# Substitutions in a minibinder against ribosomal protein uS8

The target was the small ribosomal subunit protein uS8 from Chloroflexota.

Target sequence: MSMTDPIADMLTVIRNGILVRREKVDTPHSKLKVSILEILRRSNFIDNYEVSVDGNKKRLQIGLLYDSDKPAIEGLRRVSKPGLRVYMNNKELSKFFGSRGISVISTPEGVMTSQQAWKKGIGGELLCHVW

Starting minibinder: MSRRLSARQLRVLAMLYIMFFSYYAGDELRGRRVSEEERREGYRRLREALERVYRELGGDREEFRQVAEAFIRHAGLSEREAEELLRAAREVLQ

Co-folded model of the target and the binder:
Amino acid sequence: MSMTDPIADMLTVIRNGILVRREKVDTPHSKLKVSILEILRRSNFIDNYEVSVDGNKKRLQIGLLYDSDKPAIEGLRRVSKPGLRVYMNNKELSKFFGSRGISVISTPEGVMTSQQAWKKGIGGELLCHVW
Amino acid sequence: MSRRLSARQLRVLAMLYIMFFSYYAGDELRGRRVSEEERREGYRRLREALERVYRELGGDREEFRQVAEAFIRHAGLSEREAEELLRAAREVLQ
């Protein structure tokens, strides 16, 4: 049966917003989403993100980034899913060097790029890939 | 769906995910047509990715088929993408 996947939902909101060239999109807040968005911001895939409060609910407002008529995000994919979790050990992380874009990994030391995890000698759950 | 993949097979599947989408699927959000040169380069990279997957599985044809089938089921490939993947996979095996 279906399982809730808030990360996949956020990525879909971002994808749909870019397809119609929106300036901003919004999604429910979570700490994991913030961690992913900070990586995307630092990597110049999004312009910014802000936390807002609407009553008792926290939301994330995501500023989408375009370079002239091209979106900064060329593509994005959810990799590990509730129905099929994908874990990488440190040895396997170098296999992604030279690929387009970045991979986002959840590790015991936090959410980071695969390159950052490789440098730390750790592995983790491969959350998504953005390019 | 497939819950029978080993940890090694899942890591190889992750490698295929990244290589397929970052190298082959192209600029899905830009909306521009892919040139003939870009199309040939993408297919070449898809072939290389599948050859690498095959080697990582120790040349085991059954495991290779299982990983490729799992990828098709779980990655949400279009009909065209699945056909091209299967064609490239057949070429790797022969």

All structures and binding effects here are model predictions, and experiments might show something different.

## A14->S

A14->S came out behind the starting design in the prediction. The alanine, in the binder's first helix, had lightly touched the target's V86, M88, F96 and L126, whereas the serine design could not be docked with confidence. A hydroxyl probably suited that nonpolar patch less well than a methyl group. The starting design remained the incumbent.

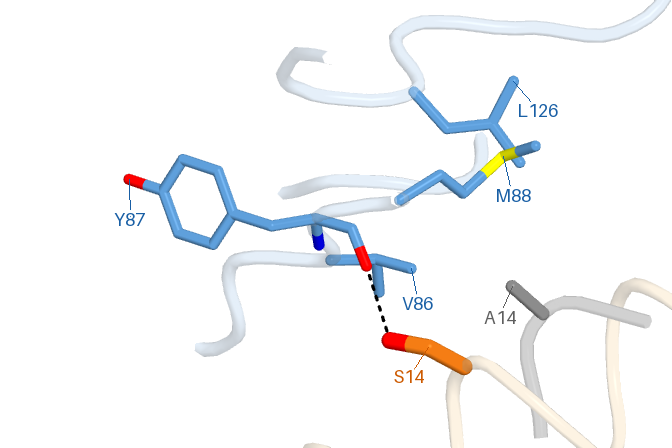
A14->S near the target's V86, Y87, M88 and L126, with the old side chain gray, the new one orange and target residues blue. In every panel, a dashed line is a polar contact in that particular model; some don't hold up in repeat predictions, and the text doesn't count them.

## A14->M + L29->M + R30->I

This design underperformed in silico and was dropped. In the binder loop after helix 1, L29 had packed against the target's I18, L19, I73, E74 and G75, while R30 had formed a salt bridge with E74. Isoleucine could not supply that charge, and methionine may have crowded position 14. With no reliable pose, however, the cause stayed unresolved.

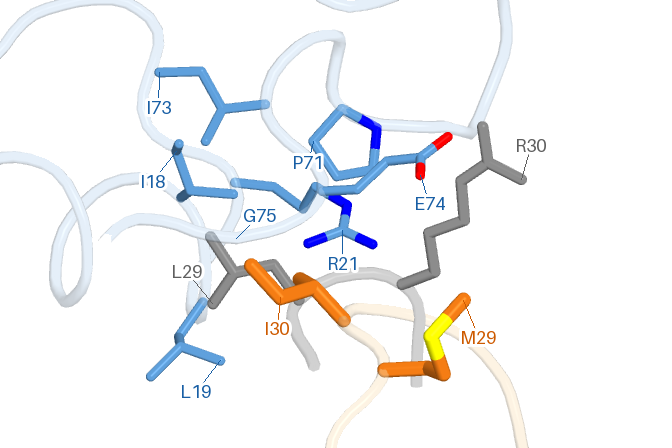
L29->M and R30->I, overlaid on the earlier pose, near the target's I18, L19, P71, I73 and E74.

## F21->D + L29->V

Predicted binding was weaker with F21->D + L29->V, and neither was kept. The binder's F21, in helix 1, had rested on the target's R77 and W131. Aspartate removed that aromatic surface, while valine shortened the loop side chain that had reached the target's I18 and L19. Either loss of packing could have explained why the model found no convincing placement.

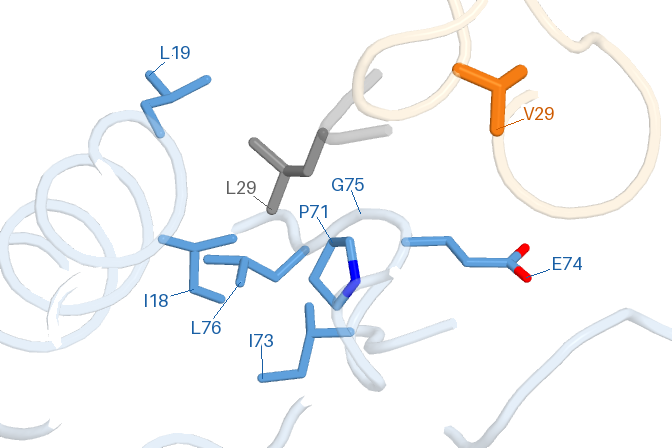
L29->V, overlaid on the earlier pose, among the target's I18, L19, I73, E74 and G75.

## E28->V

E28->V fell behind in the prediction, leaving the incumbent unchanged. This binder loop residue had made a backbone-to-backbone hydrogen bond with the target's E74 and packed on G75. The variant's pose was uncertain. Valine can make the same backbone bond, so the cost may have come from its branched shape or the loss of negative charge near the target's R15.

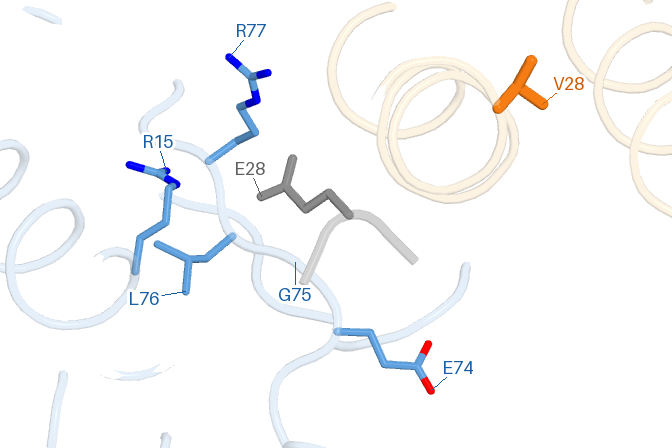
E28->V, overlaid on the earlier pose, beside the target's R15, E74, G75 and R77.

## Y17->E

Y17->E outperformed the starting design in silico and became the incumbent. The tyrosine in binder helix 1 had packed on the target's V79; the glutamate instead lay against R77 and formed a salt bridge with it. Elsewhere, the binder's M19 gained contact with the target's S99, while packing on L126, G75 and K95 was lost. Pairing with the arginine apparently outweighed those losses.

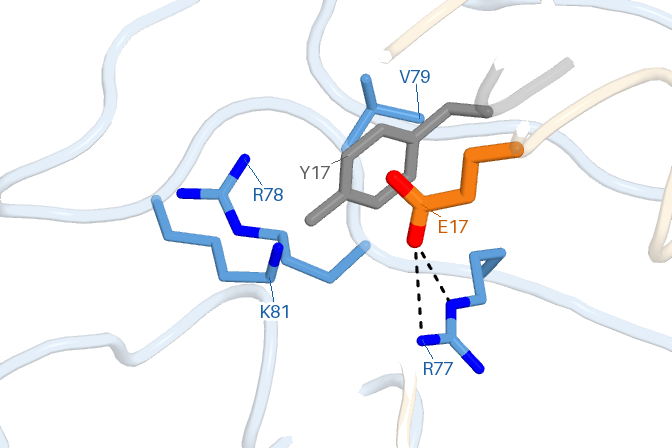
Y17->E with the target's R77, R78, V79 and K81.

## R11->H

With R11->H, predicted binding was far weaker, and the substitution was discarded. From helix 1, the binder's arginine had lain along the target's Y87 and M88 and made a salt bridge with E92. The histidine design gave no trustworthy complex. A rigid, mostly neutral ring may have fitted poorly where a flexible chain had passed, while offering E92 little in return.

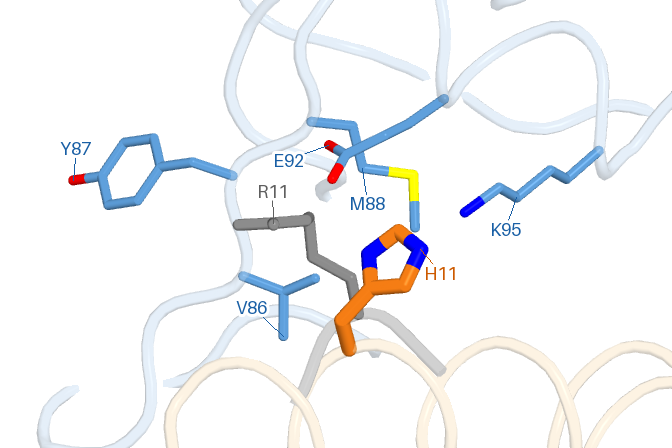
R11->H near the target's Y87, M88, E92 and K95.

## A7->R + L10->K + M15->Y

These helix 1 substitutions came out ahead in the prediction, and all were carried forward. The binder's A7 had made no steady contact, whereas R7 brushed the target's Y87. K10 packed on L84 as the leucine had. Y15 settled against F96, where methionine had only grazed F96 and K95, and the binder's R52 regained contact with K95. The aromatic packing was a plausible contributor, but it was not tested alone.

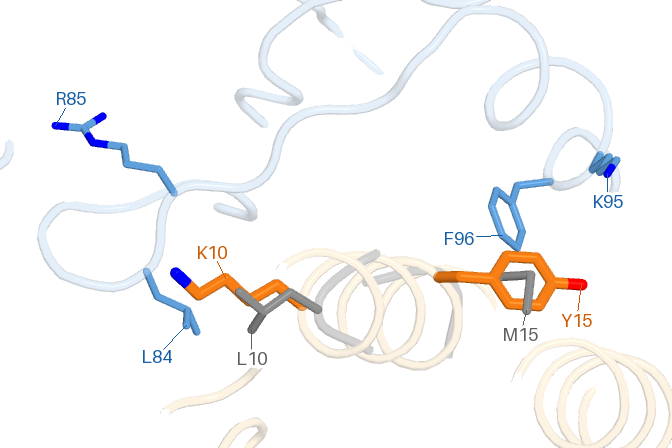
L10->K and M15->Y with the target's L84, R85, K95 and F96.

## R11->A

R11->A strengthened predicted binding and gave a new incumbent. Alanine kept the packing on the target's M88 but gave up the salt bridge with E92. The binder's R7, one helical turn away, took over that salt bridge and hydrogen-bonded to the backbone of Y87. The binder's E56 also gained packing on F96, although contacts with V79 and G98 disappeared.

A small residue at position 11 probably made room for R7. The earlier histidine had been bulkier, and that design had no R7 to serve E92.

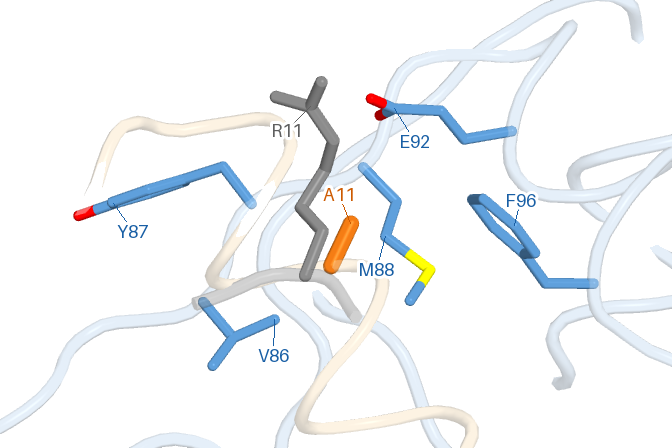
R11->A beside the target's V86, Y87, M88, E92 and F96.

## S22->T + A75->G

The design with S22->T + A75->G came out ahead in the prediction and replaced the incumbent. In binder helix 1, T22 retained the hydrogen bond from its backbone to the target's R100 and the packing on W131, though it no longer packed on R100. In the loop after helix 3, A75 had only skimmed the target's R77, whereas the backbone of G75 hydrogen-bonded to it. The binder's I18 also recovered its contact with V79. Glycine may have let the loop sit closer, but the two effects were not separated.

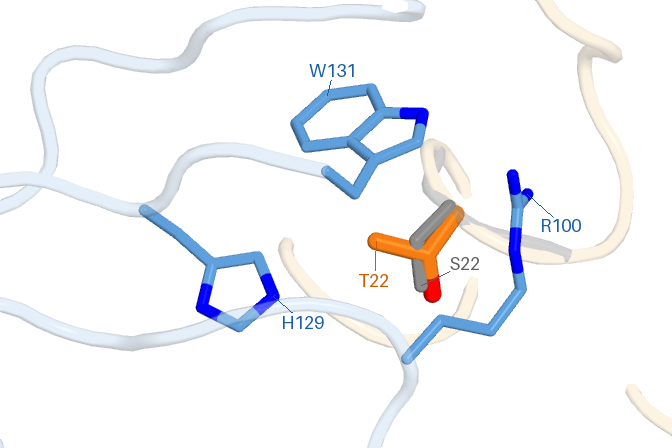
S22->T with the target's R100, H129 and W131.

## R7->P + T22->S + G75->A

This combination underperformed in silico and was not retained. The binder's P7 barely reached the target's E92, losing the arginine's salt bridge and its hydrogen bond to Y87. The two reversions restored packing on R100 but gave up the hydrogen bond to R77 and the V79 contact. The binder's L29 also lost its backbone pairing with E74. A new salt bridge from binder E17 to target K81 apparently did not compensate.

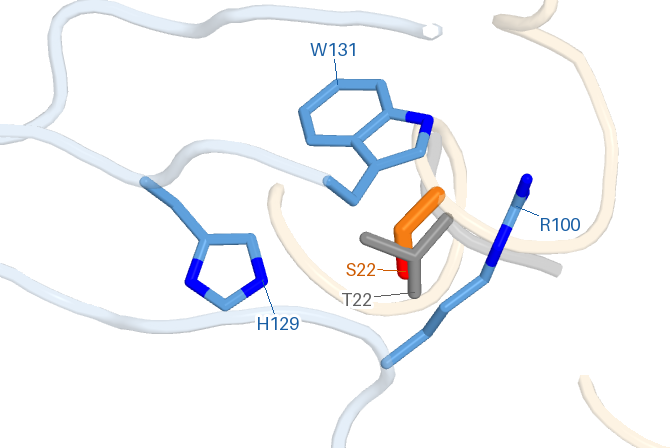
T22->S beside the target's R100, H129 and W131.

## G76->E

G76->E finished far behind in the prediction and was rejected. This binder loop glycine had no steady target contact, yet the variant could not be placed reliably, so the contacts offered no explanation. Glycine may have allowed a backbone conformation needed to position the neighboring G75.

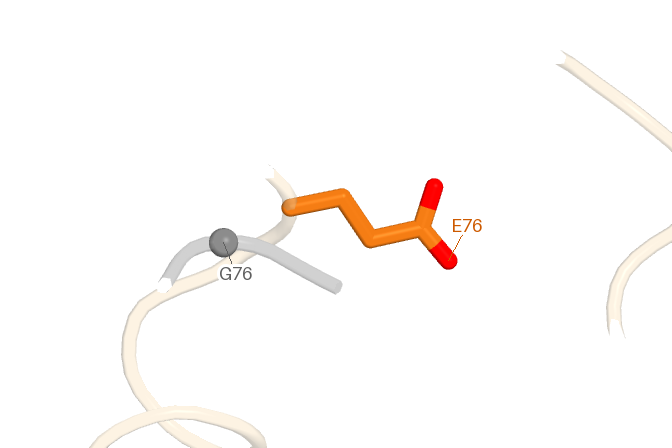
G76->E, overlaid on the earlier pose, with no target residue close enough to draw.

## A14->G

Predicted binding weakened with A14->G, so alanine stayed. Its methyl group had packed on the target's V86, while glycine only grazed V79 and V86. The binder's D27 lost packing on E74, and its E17 gained a salt bridge with K81. Glycine probably cost both nonpolar contact and helix stability. Together with the serine and methionine designs, this suggested a site suited to a small hydrophobic group.

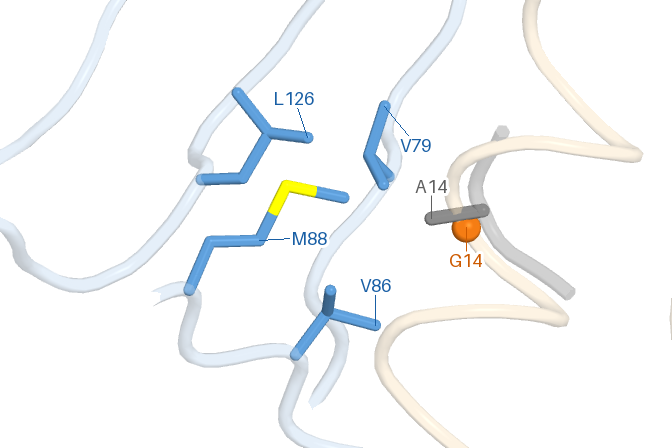
A14->G facing the target's V79, V86, M88 and L126.

## I18->T + R52->L

I18->T + R52->L underperformed by a wide margin in silico, and the incumbent stood. The binder's I18 had spanned the target's V79 and H129, but the smaller, more polar threonine reached only H129. In binder helix 2, L52 packed on F96 in place of the arginine's hydrogen bond to the K95 backbone. The salt bridge from binder D27 to R100 and the hydrogen bond from binder G75 to R77 also went. The losses were spread out and could not be assigned to either substitution.

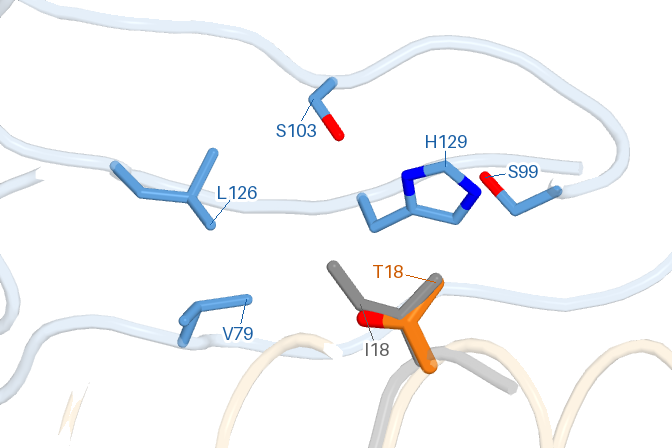
I18->T near the target's V79, S99, L126 and H129.

## K10->D + T22->E

Predicted binding was much weaker for K10->D + T22->E, and both were set aside. The binder's K10 had packed on the target's L84, and T22 had packed on W131 while bonding to R100 through its backbone. No dependable pose emerged. Aspartate lacked the hydrocarbon length shared by leucine and lysine, and glutamate may have been awkward against the tryptophan ring.

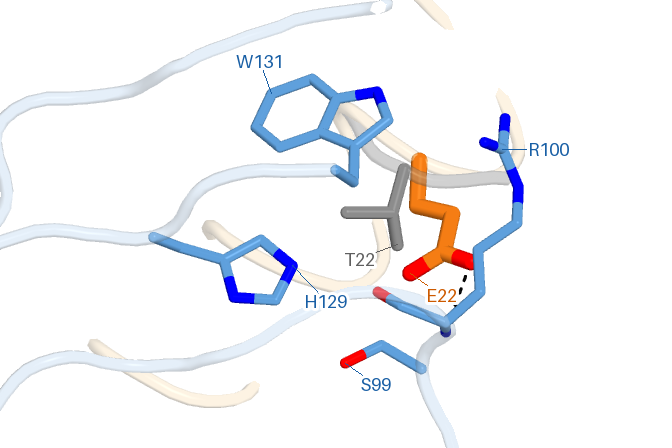
T22->E near the target's S99, R100, H129 and W131.

## R7->L + R30->Y

R7->L + R30->Y came out well behind in the prediction and went no further. The binder's R7 had paired with the target's E92, and R30 with E74, despite lying near the positive K70. The new side chains could form neither salt bridge, and the model could not settle on a complex. Losing charge pairs at both ends of the interface was a likely cause, though their shares were unknown.

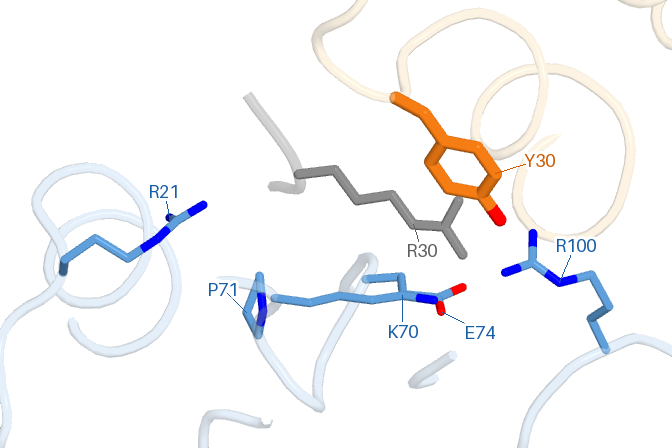
R30->Y, overlaid on the earlier pose, near the target's R21, K70, P71 and E74.

## R7->W + K10->R

This design also greatly underperformed in silico and was abandoned, its binding mode left uncertain. Tryptophan removed the binder's salt bridge with the target's E92 and put a large ring where arginine had bonded to the Y87 backbone. K10->R, beside the target's L84, was the more conservative change. Suspicion therefore fell on position 7, although arginine had only ever been replaced alongside other substitutions.

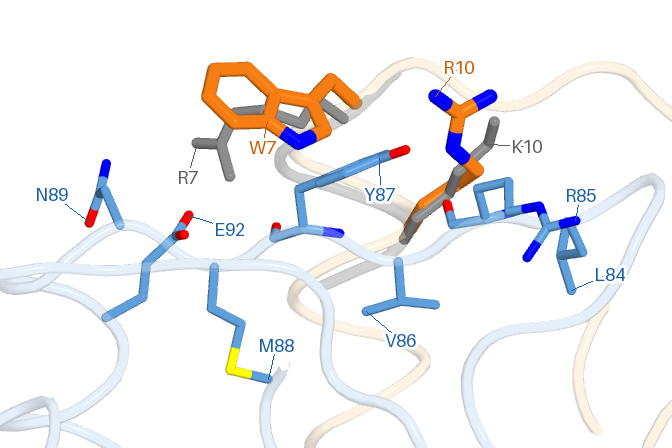
R7->W and K10->R, overlaid on the earlier pose, near the target's L84, Y87, M88 and E92.

## Y23->E + H74->Y

Y23->E + H74->Y drew about level in the prediction, so the incumbent was kept. At the end of binder helix 1, glutamate preserved the tyrosine's hydrogen bond to the backbone of the target's R100 but lost its packing there, while the binder's M19 picked up S99. Position 74, in helix 3, made no steady contact with either side chain. The ring at position 23 seemed dispensable in this combination.

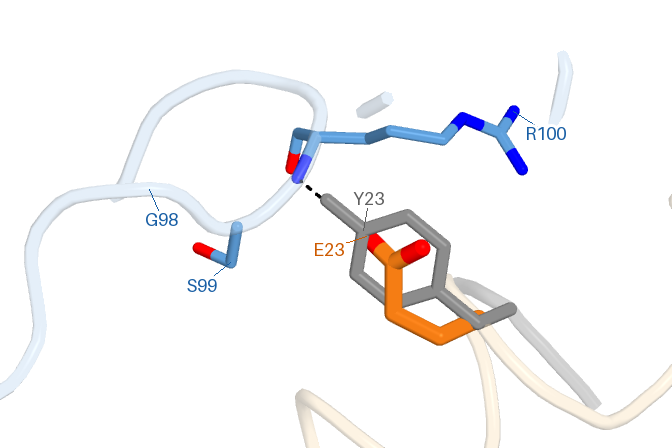
Y23->E beside the target's G98, S99 and R100.

## F21->R

F21->R sharply weakened predicted binding and was not adopted. The binder's phenylalanine had packed on the target's R77 and W131, and without it no pose was credible. Arginine probably lost that fit while bringing a positive charge close to R77. Since the earlier design with aspartate here had also fallen behind, the site appeared to favor an uncharged ring over either charge.

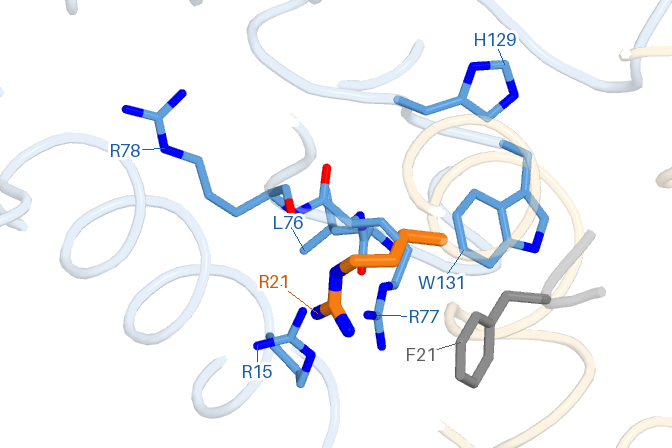
F21->R, overlaid on the earlier pose, near the target's R15, R77, H129 and W131.

## R4->E + V34->K

Predicted binding was essentially unchanged by R4->E + V34->K, and the incumbent remained. Neither binder loop position touched the target steadily, before or after. Packing on the target's V79 and E74 and a salt bridge from binder E28 to target R15 dropped away without an evident net cost.

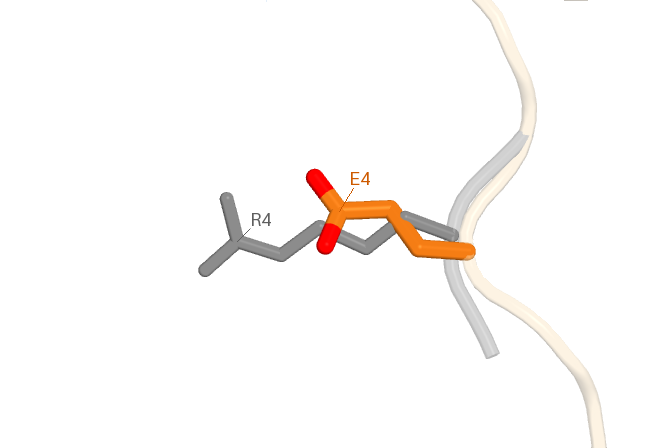
R4->E, with no target residue near enough to draw.

## The final design and what uS8 favored

The best design was the incumbent established by S22->T + A75->G. It carried A7->R + L10->K + R11->A + M15->Y + Y17->E + S22->T + A75->G, had a confidently modelled interface, and came out far ahead of the start in the prediction.

Final minibinder: MSRRLSRRQKAVLAYLEIMFFTYYAGDELRGRRVSEEERREGYRRLREALERVYRELGGDREEFRQVAEAFIRHGGLSEREAEELLRAAREVLQ

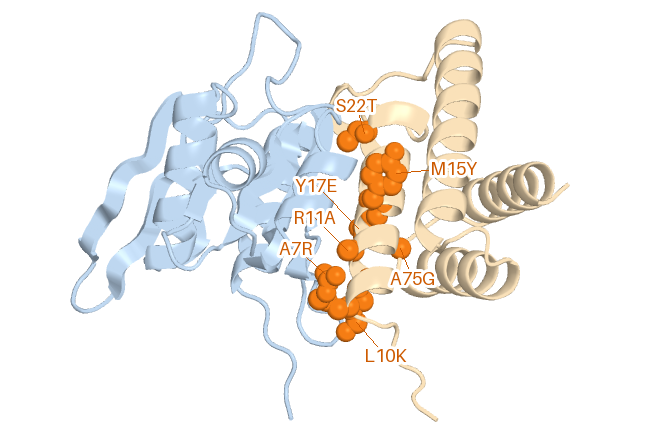
The whole final complex, with the target pale blue, the binder pale orange and side chains that differ from the start as orange spheres.

The predictions favored a first helix with small nonpolar residues at binder positions 11 and 14, against the target's M88 and V86, and a phenylalanine at 21, against R77 and W131. Further packing came from a long side chain at 10 on L84, tyrosine at 15 on F96, isoleucine at 18 on V79 and H129, and threonine at 22 on W131. In the following loop, binder L29 covered the target's I18, L19 and I73. Support for these last five positions came from contacts and combined substitutions.

Around that core, the favored design matched the target's charges: binder E17 with R77, R7 with E92, D27 with R100, E28 with R15, R30 with E74, and E56 with K95. The binder's R52 bonded to the K95 backbone, and glycines at 75 and 76 suited the loop beside the target's R77.

The predictions argued against serine or glycine at binder position 14, histidine at 11, a charge at 21, valine at 28 and glutamate at 76. Designs that gave up R7, R30 or L29 also fell behind, always with other changes present. Binder positions 4, 23, 34 and 74 appeared more tolerant, at least in the pairs tried.